# Side-chain changes in an antibody Fv against a DinB-like protein

A tryptophan stands out in the binding site on this DinB-like domain-containing protein from Sphaerobacter, its broad ring set in a helical stretch with glutamates and valines. The binder facing it is an antibody Fv.

Target sequence: MHADNGLIERIETYWRELLKALEGIPEEHWLVPGAVGDWSVKDLLVHIAYWDADADARVRRIMAGKSPELPEDSSWEVHSVEAVAQRADWSLERAWSNLHETHAAMLATLQAAREAGTVIPPGVIDNCTYNHYAEHIADLHAYRERLGR

Starting Fv: VH: QVQLQQSGPGLVKPSQTLSLTCGISGDSITNDHAMWNWLRQSPSRGLEWLGRTYLNWIWKNDYAVSMKSRITINPDTSRNQFSLQLNSVTPEDTAVYYCARMPTRLYIPFDVALDVWGRGTLVTVSS VL: QSVLTQPPSASGTPGQRVTISCSGSSSNIGSGPVNWYQQVPGKPPKLLIYYNNKRASGVSDRFSGSKSGTSASLAISGLQSEDEADYYCEARDSKTKALVFGGGTKLTVL

Here is the predicted structure of the unmutated complex.
């Protein structure tokens, strides 16, 4: 068993690096498709927030004594595509606010779980949080290089 | 270099269970950037996806709806392999069976395709 | 019948450009990426194009892919005798969550 404050600290560390990588992209480019695959930076914000909400839901289930598995817990690639498509008409401001609000809600849940002594099994949220942020940090660095030529 | 080695009997009688194994070299079945698939190919039905197994904190399976009542795909981490079992076979299950890897990025849908295939195993279902 | 529709055959002469179509629906090609595979007789399929238009490692730039609406297309320019093979399109079906394939197109180089 690893301490919960190790998990929260790791999530926060990669989150700060993710925000730095976003700040490296001039805002006039955030609506242009092609930052990551077909997605714009705005689409990426929506996508990251979706998986933070997924992590939050799994931790809430564990705290309620339930399995962290969610209904239709398969085909993550379909869920990613659907989440972005359903929110395609969101403004950048809405996507940005949702990103920060969703992350804050997830952190509050993680803090509550730690204070309650809830054990989060290794792997349950690692990939949809900090490992996922690390992959997008690399994507954003590559995008910045393409923009800078 | 990733390679997939298939094994299993090529002749199965109707109503029995078809059982195949796919060994992995150059990659690990516990690679959380990969999904491990079974497919088959016949002249009458073409290429069909049967299902897959993958590790996402626990082992998970996705099965084709048409196969869900008869199919089981299991990992074997100690042997770095995964299996296909198809129950209650009929002559319509005669096909070349393939295992294949689908590399993935975490939650990103842009690099998902069957990039490494086994050589195929002809399985004939005949009385 | 296959879920995705491809012409059963195509042909061209060396040096020509050939296209192979793939028709689907809003639940598959219309909602997700398309992949293409080449299959030489007696061998397993080989990944050629992924995510609509991206070439797999080692694949010649003579091969290109595109997608529009519920249809996709594979183009082969500068046709060569070694391009003679079967070609399959593949997409995910959002309703069934399965991978679905076209019936295949046999390409003959005249």
């Amino acid at each position: 068993m690893h301490a919960d404050n190790g998990l929260i600290e790791r999530i926060e560390t990669y989150w700060r690096e993710l925000l730095k990588a976003l700040e490296g992209i001039p805002e006039e480019h955030w609506l242009v498709p092609g930052a990551v695959g077909d997605w714009s930076v705005k689409d990426l914000l929506v996508h990251i927030a979706y998986w933070d909400a997924d992590a939050d839901a799994r931790v809430r289930r564990i705290m309620a004594g339930k399995s962290p598995e969610l209904p239709e817990d398969s085909s993550w690639e379909v869920h990613s595509v659907e989440a972005v498509a359903q929110r395609a008409d969101w403004s950048l401001e809405r996507a940005w606010s949702n990103l920060h609000e969703t992350h804050a809600a997830m952190l509050a849940t993680l803090q509550a779980a730690r204070e309650a002594g809830t054990v989060i099994p290794p792997g349950v949220i690692d990939n949809c949080t900090y490992n996922h942020y690390a992959e997008h940090i690399a994507d954003l660095h590559a995008y910045r290089e393409r923009l800078g030529r | 270099q990733v390679q997939l080695q298939q094994s299993g009997p090529g002749l199965v009688k109707p109503s029995q269970t078809l059982s195949l194994t796919c060994g992995i070299s150059g990659d690990s079945i516990t690679n959380d950037h990969a999904m491990w698939n079974w497919l088959r190919q016949s002249p009458s039905r073409g290429l069909e996806w049967l299902g897959r197994t993958y590790l996402n904190w626990i082992w998970k399976n996705d099965y084709a709806v048409s196969m869900k009542s008869r199919i089981t795909i299991n990992p074997d981490t100690s042997r770095n392999q995964f299996s296909l079992q198809l129950n209650s076979v009929t002559p319509e299950d005669t096909a070349v069976y393939y295992c294949a890897r689908m590399p993935t990025r975490l939650y990103i849908p842009f690099d998902v395709a069957l990039d490494v295939w086994g050589r195929g195993t002809l399985v004939t279902v005949s009385s | 019948q296959s879920v995705l529709t491809q012409p059963p055959s195509a042909s061209g002469t060396p040096g020509q450009r050939v296209t192979i179509s793939c028709s689907g629906s809003s639940s598959n090609i219309g909602s997700g990426p398309v992949n293409w595979y080449q299959q030489v007789p007696g061998k397993p399929p080989k990944l050629l194009i992924y995510y609509n238009n991206k070439r797999a490692s080692g694949v010649s730039d003579r091969f290109s892919g595109s997608k529009s609406g519920t249809s996709a297309s594979l183009a082969i320019s500068g046709l060569q005798s070694e391009d003679e093979a079967d070609y399959y399109c593949e997409a995910r079906d959002s309703k069934t969550k399965a991978l679905v394939f076209g019936g295949g197109t046999k390409l003959t180089v005249l």

All structures and outcomes here are computed, so each verdict rests on a predicted interface and none on an experiment. Numbering runs sequentially along each chain and follows no antibody scheme. Binder residues carry VH or VL, and residues without a prefix, such as that tryptophan, W76, belong to the target. Each mutant is compared with the template, the best design so far.

## VL R92L

VL R92, in CDR-L3, lies against E77 and forms a salt bridge with it. With leucine here, the mutant comes out far ahead in the prediction and becomes the template. VL L92 still touches E77 and also reaches V78, while VH W57 picks up E69 and VH P109 picks up S80. Nonpolar contact with the valine is probably worth more than the salt bridge, especially as E77 already has a partner in VH R52.

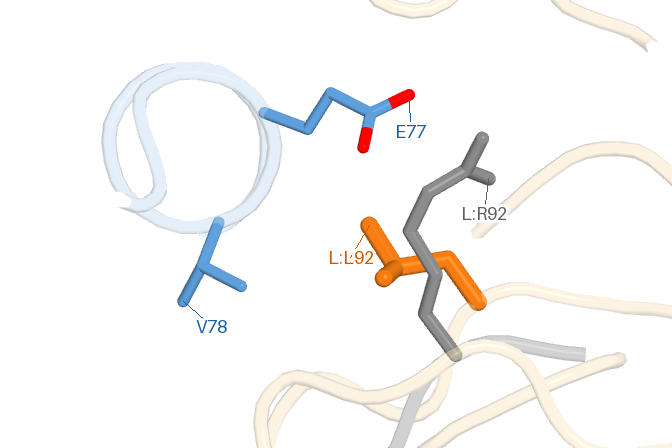
VL R92L beside E77 and V78, with the old side chain gray, the new one orange and the target's residues blue. Dashes in these pictures mark polar contacts in a single prediction; the discussion ignores those that don't recur across predictions.

## VH F110G

The ring of VH F110, in CDR-H3, covers the target loop residues V36, G37 and W39. The glycine mutant comes out behind in the prediction. VH G110 makes no lasting contact, although a salt bridge appears between VL K67 and D38. Removing the whole side chain may both uncover this patch and loosen CDR-H3.

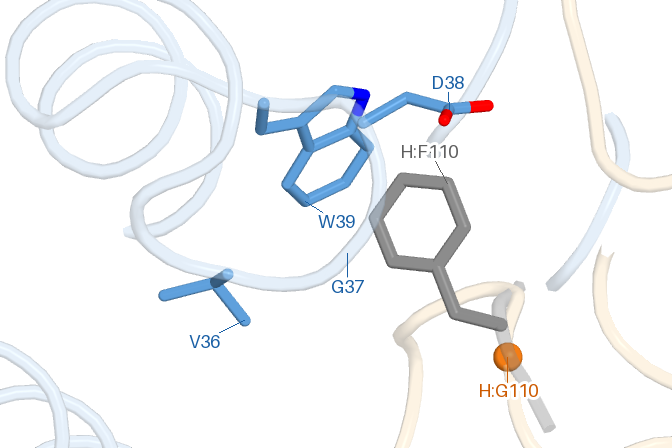
VH F110G with V36, G37, D38 and W39.

## VH Y54L + VH K60N

In CDR-H2, VH Y54 rests on W76 and hydrogen-bonds to the S75 backbone. VH K60 sits near the like-charged R58 and holds D73 through a salt bridge and a backbone hydrogen bond. The prediction puts this pair far behind. VH L54 only grazes S74 and W76, and VH N60 settles on S74. Both the lost ring and the lost charge pair could matter, and their shares cannot be separated.

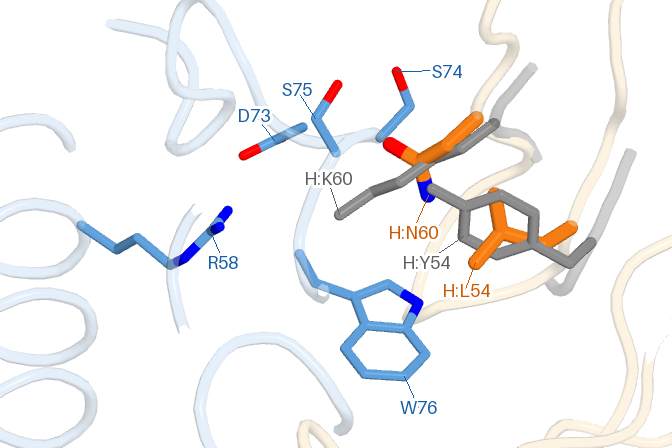
VH Y54L + VH K60N with R58, D73, S74, S75 and W76.

## VH D32E + VL S31L

VH D32, in CDR-H1, hydrogen-bonds to N127, while VL S31, in CDR-L1, hardly reaches V81. This mutant comes out ahead in the prediction, and both changes are carried forward. VL L31 now sits against V81, whereas VH E32 only brushes N127. Covering the valine with leucine seems the likelier source of the gain, but neither change is tested alone.

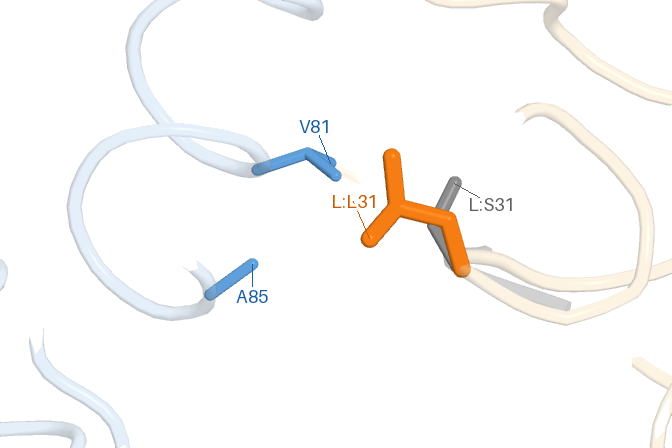
VL S31L near V81 and A85.

## VH I58R

VH I58, in CDR-H2, leans on E69 in a target loop. Arginine comes out about level in the prediction, so the template keeps isoleucine. VH R58 preserves the contact and adds a salt bridge to E69. The cost of taking water away from the charges may cancel their attraction.

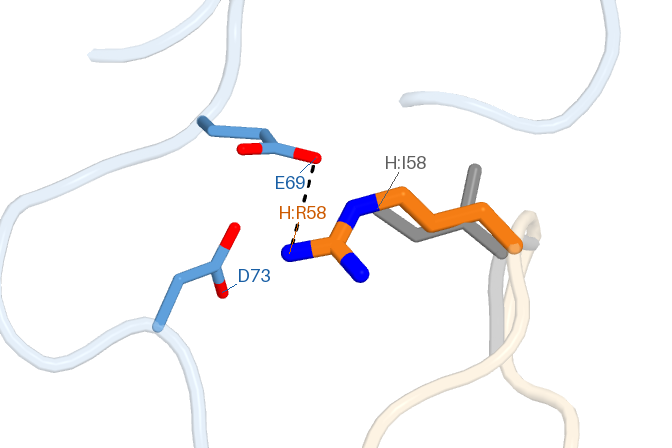
VH I58R with E69 and D73.

## VH W57F + VH I108L

VH W57, in CDR-H2, spans P68, E69, G123 and V124, and VH I108, in CDR-H3, touches H136. Together the changes fall behind in the prediction. VH F57 shifts to P122, G123, D126 and N127, and the salt bridge from VH K60 to D73 disappears. VH L108 adds V36, W39 and H47. The smaller ring may let CDR-H2 slip from its place, though the leucine could also contribute.

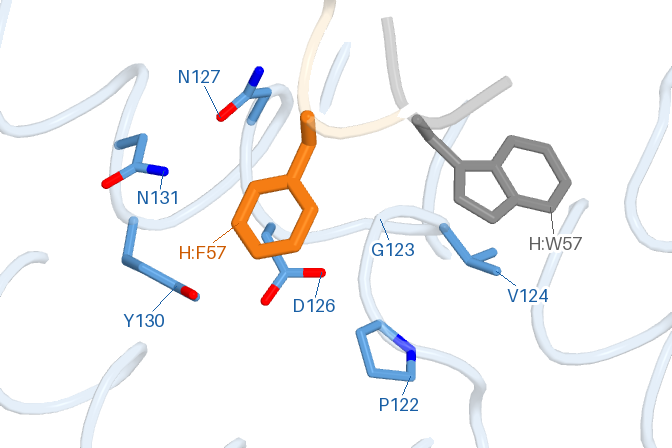
VH W57F among P122, G123, V124, D126 and N127.

## VH F110V + VL G32F

VH F110 lies over V36, G37 and W39, while VL G32, in CDR-L1, has no stable contact. In the prediction the pair comes out ahead, and both changes join the template. VL F32 covers V78 and V81, while VH V110 merely skims G37. A ring on the helical valines plausibly outweighs the contacts given up at the loop, and valine may steady CDR-H3 better than glycine. Neither effect is isolated.

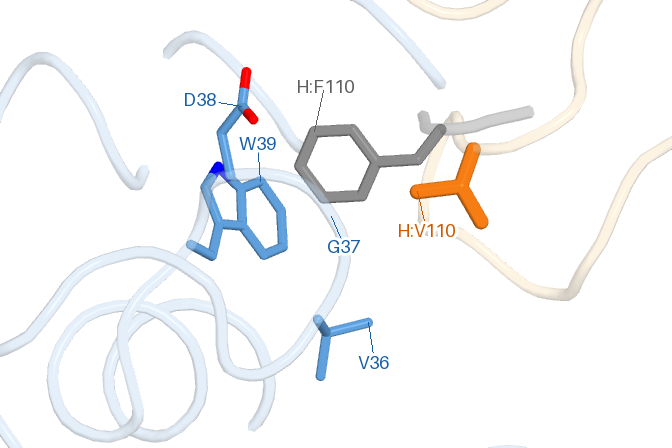
VH F110V beside V36, G37, D38 and W39.

## VL L31R + VL S94P

VL L31 rests on V81, and VL S94, in CDR-L3, lightly touches V78 and E82. The predicted result is roughly a tie, and the template stands. VL R31 trades V81 for a salt bridge with E82 and contact with A85, while VL P94 meets V78. The gains and losses may simply balance.

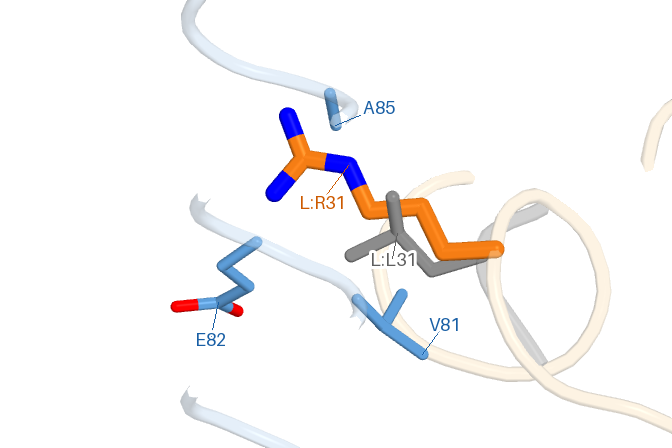
VL L31R with V81, E82 and A85.

## VH R105I + VH P109R

Within CDR-H3, VH R105 forms salt bridges with E135 and D139, and VH P109 fits against W76, E77 and V81. This mutant lands far behind in the prediction. VH I105 scarcely reaches E135, and VH R109 finds no steady partner. CDR-H1 also loses the template's hydrogen bonds from VH E32 to N127 and from VH H33 to E135. Removing a charge anchor together with a rigid proline probably disturbs how the loops sit.

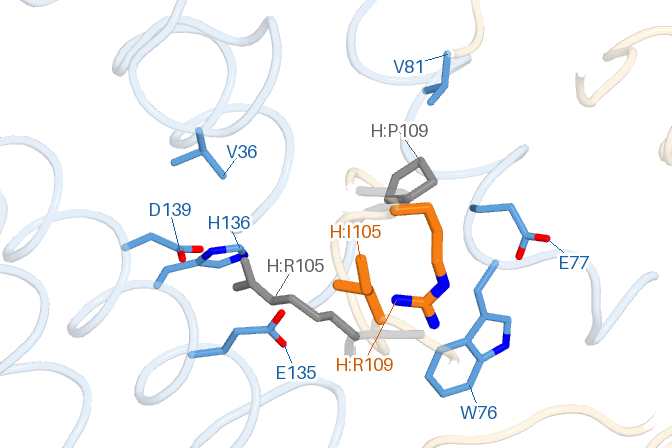
VH R105I + VH P109R with W76, E77, V81, E135 and D139.

## VH N61D + VH Y107M

VH N61, in CDR-H2, grazes S74. VH Y107, in CDR-H3, sits among W51, N127, C128 and H132, with its backbone hydrogen-bonded to S80. The mutant comes out about even in the prediction and is not kept. VH M107 reproduces the tyrosine's contacts, and VH D61 stays marginal. This pocket appears to accept a bulky, largely nonpolar side chain with or without a ring.

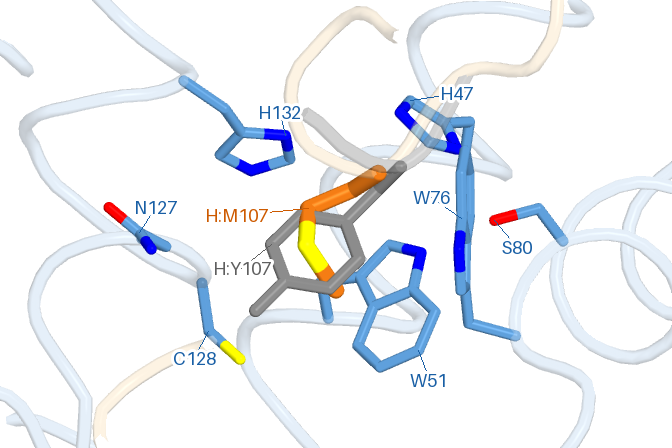
VH Y107M among W51, S80, N127, C128 and H132.

## VH M35E + VH I58G

VH M35, in CDR-H1, lies against W76, and VH I58 against E69. The prediction places the mutant behind the template. VH E35 hydrogen-bonds to W76 but brings its negative charge close to E77, and VH G58 loses touch with the target. The CDR-H1 hydrogen bonds to N127 and E135 also go. Charge repulsion, lost packing or both could be responsible.

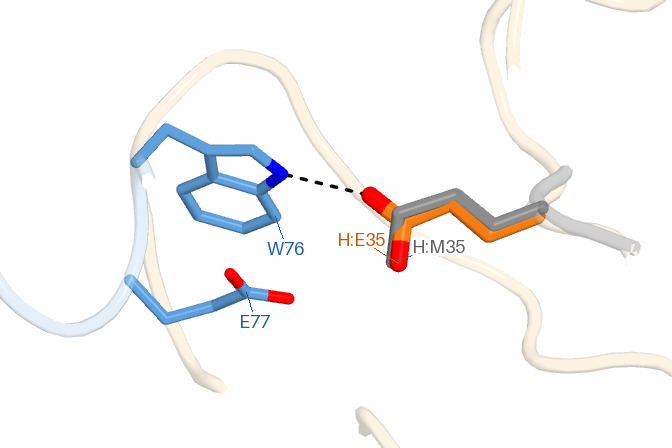
VH M35E next to W76 and E77.

## VH I108P + VL L31A

In this template VH I108 contacts V36, W39 and H136, and VL L31 covers V81. The pair comes out far behind in the prediction. VH P108 keeps W39 and H136 and exchanges V36 for H47, while VL A31 hardly reaches V81. CDR-H1 loses contacts with N127, E135 and W76. Proline may distort the CDR-H3 backbone, and alanine is probably too short to shield the valine.

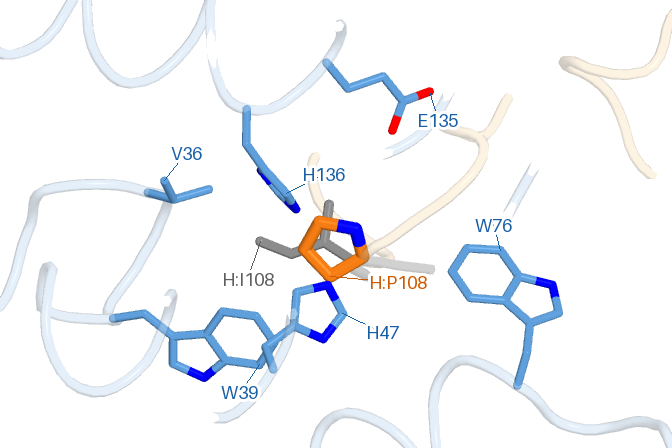
VH I108P with V36, W39, H47 and H136.

## VH N56D + VH I58R

VH N56, in CDR-H2, hydrogen-bonds to N127, and VH I58 touches E69. Mutant and template finish about level in the prediction, so neither change is adopted. VH D56 keeps the hydrogen bond, and VH R58 forms salt bridges with E69 and D73. As with VH I58R alone, extra charge pairing along this acidic stretch seems to bring little net benefit.

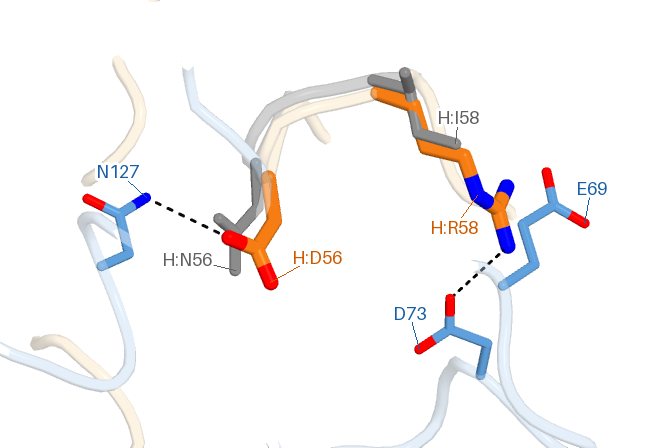
VH N56D + VH I58R with E69, D73 and N127.

## VH T104D + VL S94D

VH T104, in CDR-H3, only brushes W76, and VL S94 is similarly loose against V78 and E82. With aspartate at both positions, the design comes out behind in the prediction. VH D104 makes fuller contact with W76, but VL D94 sits near the like charge of E82. Repulsion on this acidic helix is a likely cause, and placing a carboxylate against the tryptophan may add to the cost.

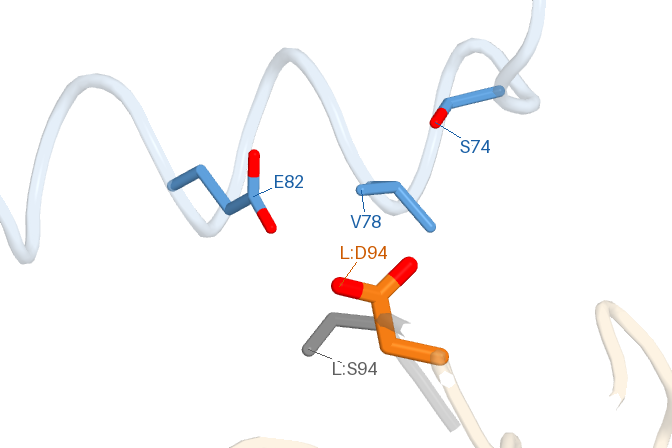
VL S94D with S74, V78 and E82.

## VH N56D

VH N56, a hydrogen-bond partner of N127, now changes on its own. The prediction is essentially unmoved, and asparagine stays. VH D56 still bonds to N127, which suggests that either an amide or a carboxylate can serve here.

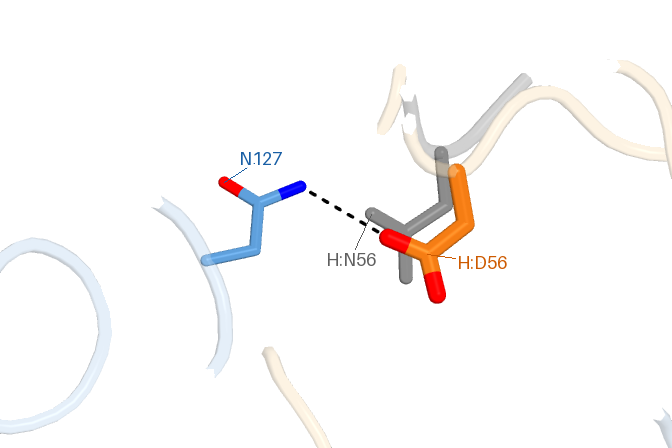
VH N56D facing N127.

## VH N61R + VH L106T

VH N61 sits at the fringe of S74. VH L106, in CDR-H3, contacts N127, N131 and E135, and its backbone hydrogen-bonds to E135. This mutant draws roughly level in the prediction, leaving the template as it is. VH T106 keeps the backbone bond, touches N127 and H132, and adds a side-chain hydrogen bond to E135, while VH R61 remains peripheral. The new bond may offset those that CDR-H1 loses to N127 and E135.

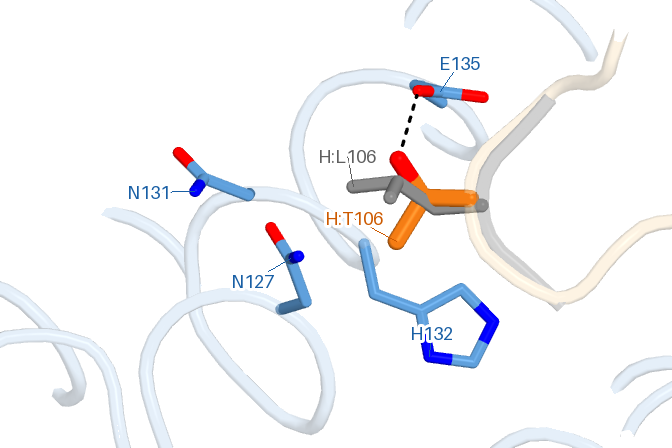
VH L106T with N127, N131, H132 and E135.

## VH K60H + VL Y51R

VH K60 forms a salt bridge with D73. VL Y51, in CDR-L2, lies on G37 and D38 and hydrogen-bonds to the D38 backbone. The two changes leave the mutant behind in the prediction. VH H60 only grazes S74, and VL R51 skims G37 without pairing with D38. Each apparently gives up a well-placed interaction with little in return, so either could explain the loss.

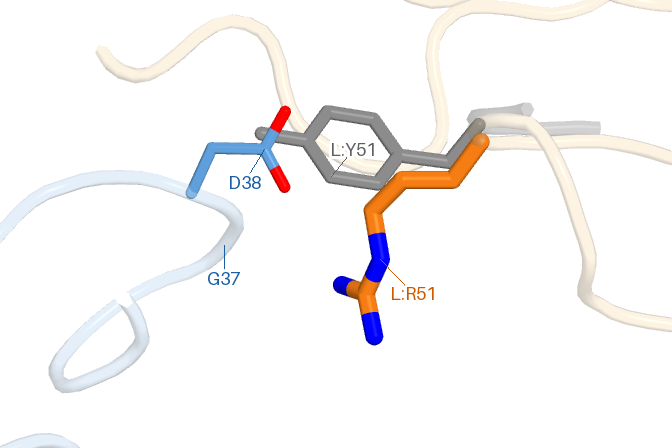
VL Y51R beside G37 and D38.

## The resulting Fv

The best design overall carries VH D32E + VH F110V + VL S31L + VL G32F + VL R92L. It comes out far ahead of the start in the prediction, and its interface is modelled with confidence.

Final Fv: VH: QVQLQQSGPGLVKPSQTLSLTCGISGDSITNEHAMWNWLRQSPSRGLEWLGRTYLNWIWKNDYAVSMKSRITINPDTSRNQFSLQLNSVTPEDTAVYYCARMPTRLYIPVDVALDVWGRGTLVTVSS VL: QSVLTQPPSASGTPGQRVTISCSGSSSNIGLFPVNWYQQVPGKPPKLLIYYNNKRASGVSDRFSGSKSGTSASLAISGLQSEDEADYYCEALDSKTKALVFGGGTKLTVL

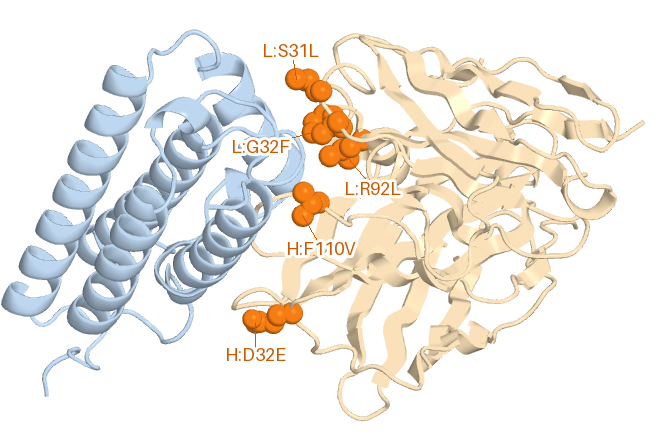
The whole final complex, with the target pale blue, the binder pale orange and the side chains that differ from the start as orange spheres.

## What this target wants from a binder

The predictions favor sizeable nonpolar side chains over V78 and V81. VL L92 is the clearest case because it is tested alone. VL L31 and VL F32 fit the same pattern, though each arrives with a second change.

In CDR-H3, the favored designs keep the positive VH R105 at E135 and D139, the aliphatic VH I108 at W39 and H136, and VH P109 against W76, E77 and V81. The pocket by W51 and H132 takes a bulky residue, either VH Y107 or methionine. Elsewhere they keep VH M35 and the aromatic VH Y54 on W76, the large ring of VH W57 between P68 and V124, the positive VH K60 at D73, and VL Y51 on G37 and D38. The evidence for these comes from paired changes, so their individual weights are uncertain.

The predictions tolerate aspartate for VH N56, arginine for VH I58, threonine for VH L106 and either charge for VH N61, and added salt bridges bring no clear gain. They disfavor mutants that put new acids near E77 or E82, introduce glycine or proline at the CDR-H3 contacts tried, or strip away the charge pairs at D73, E135 and D139.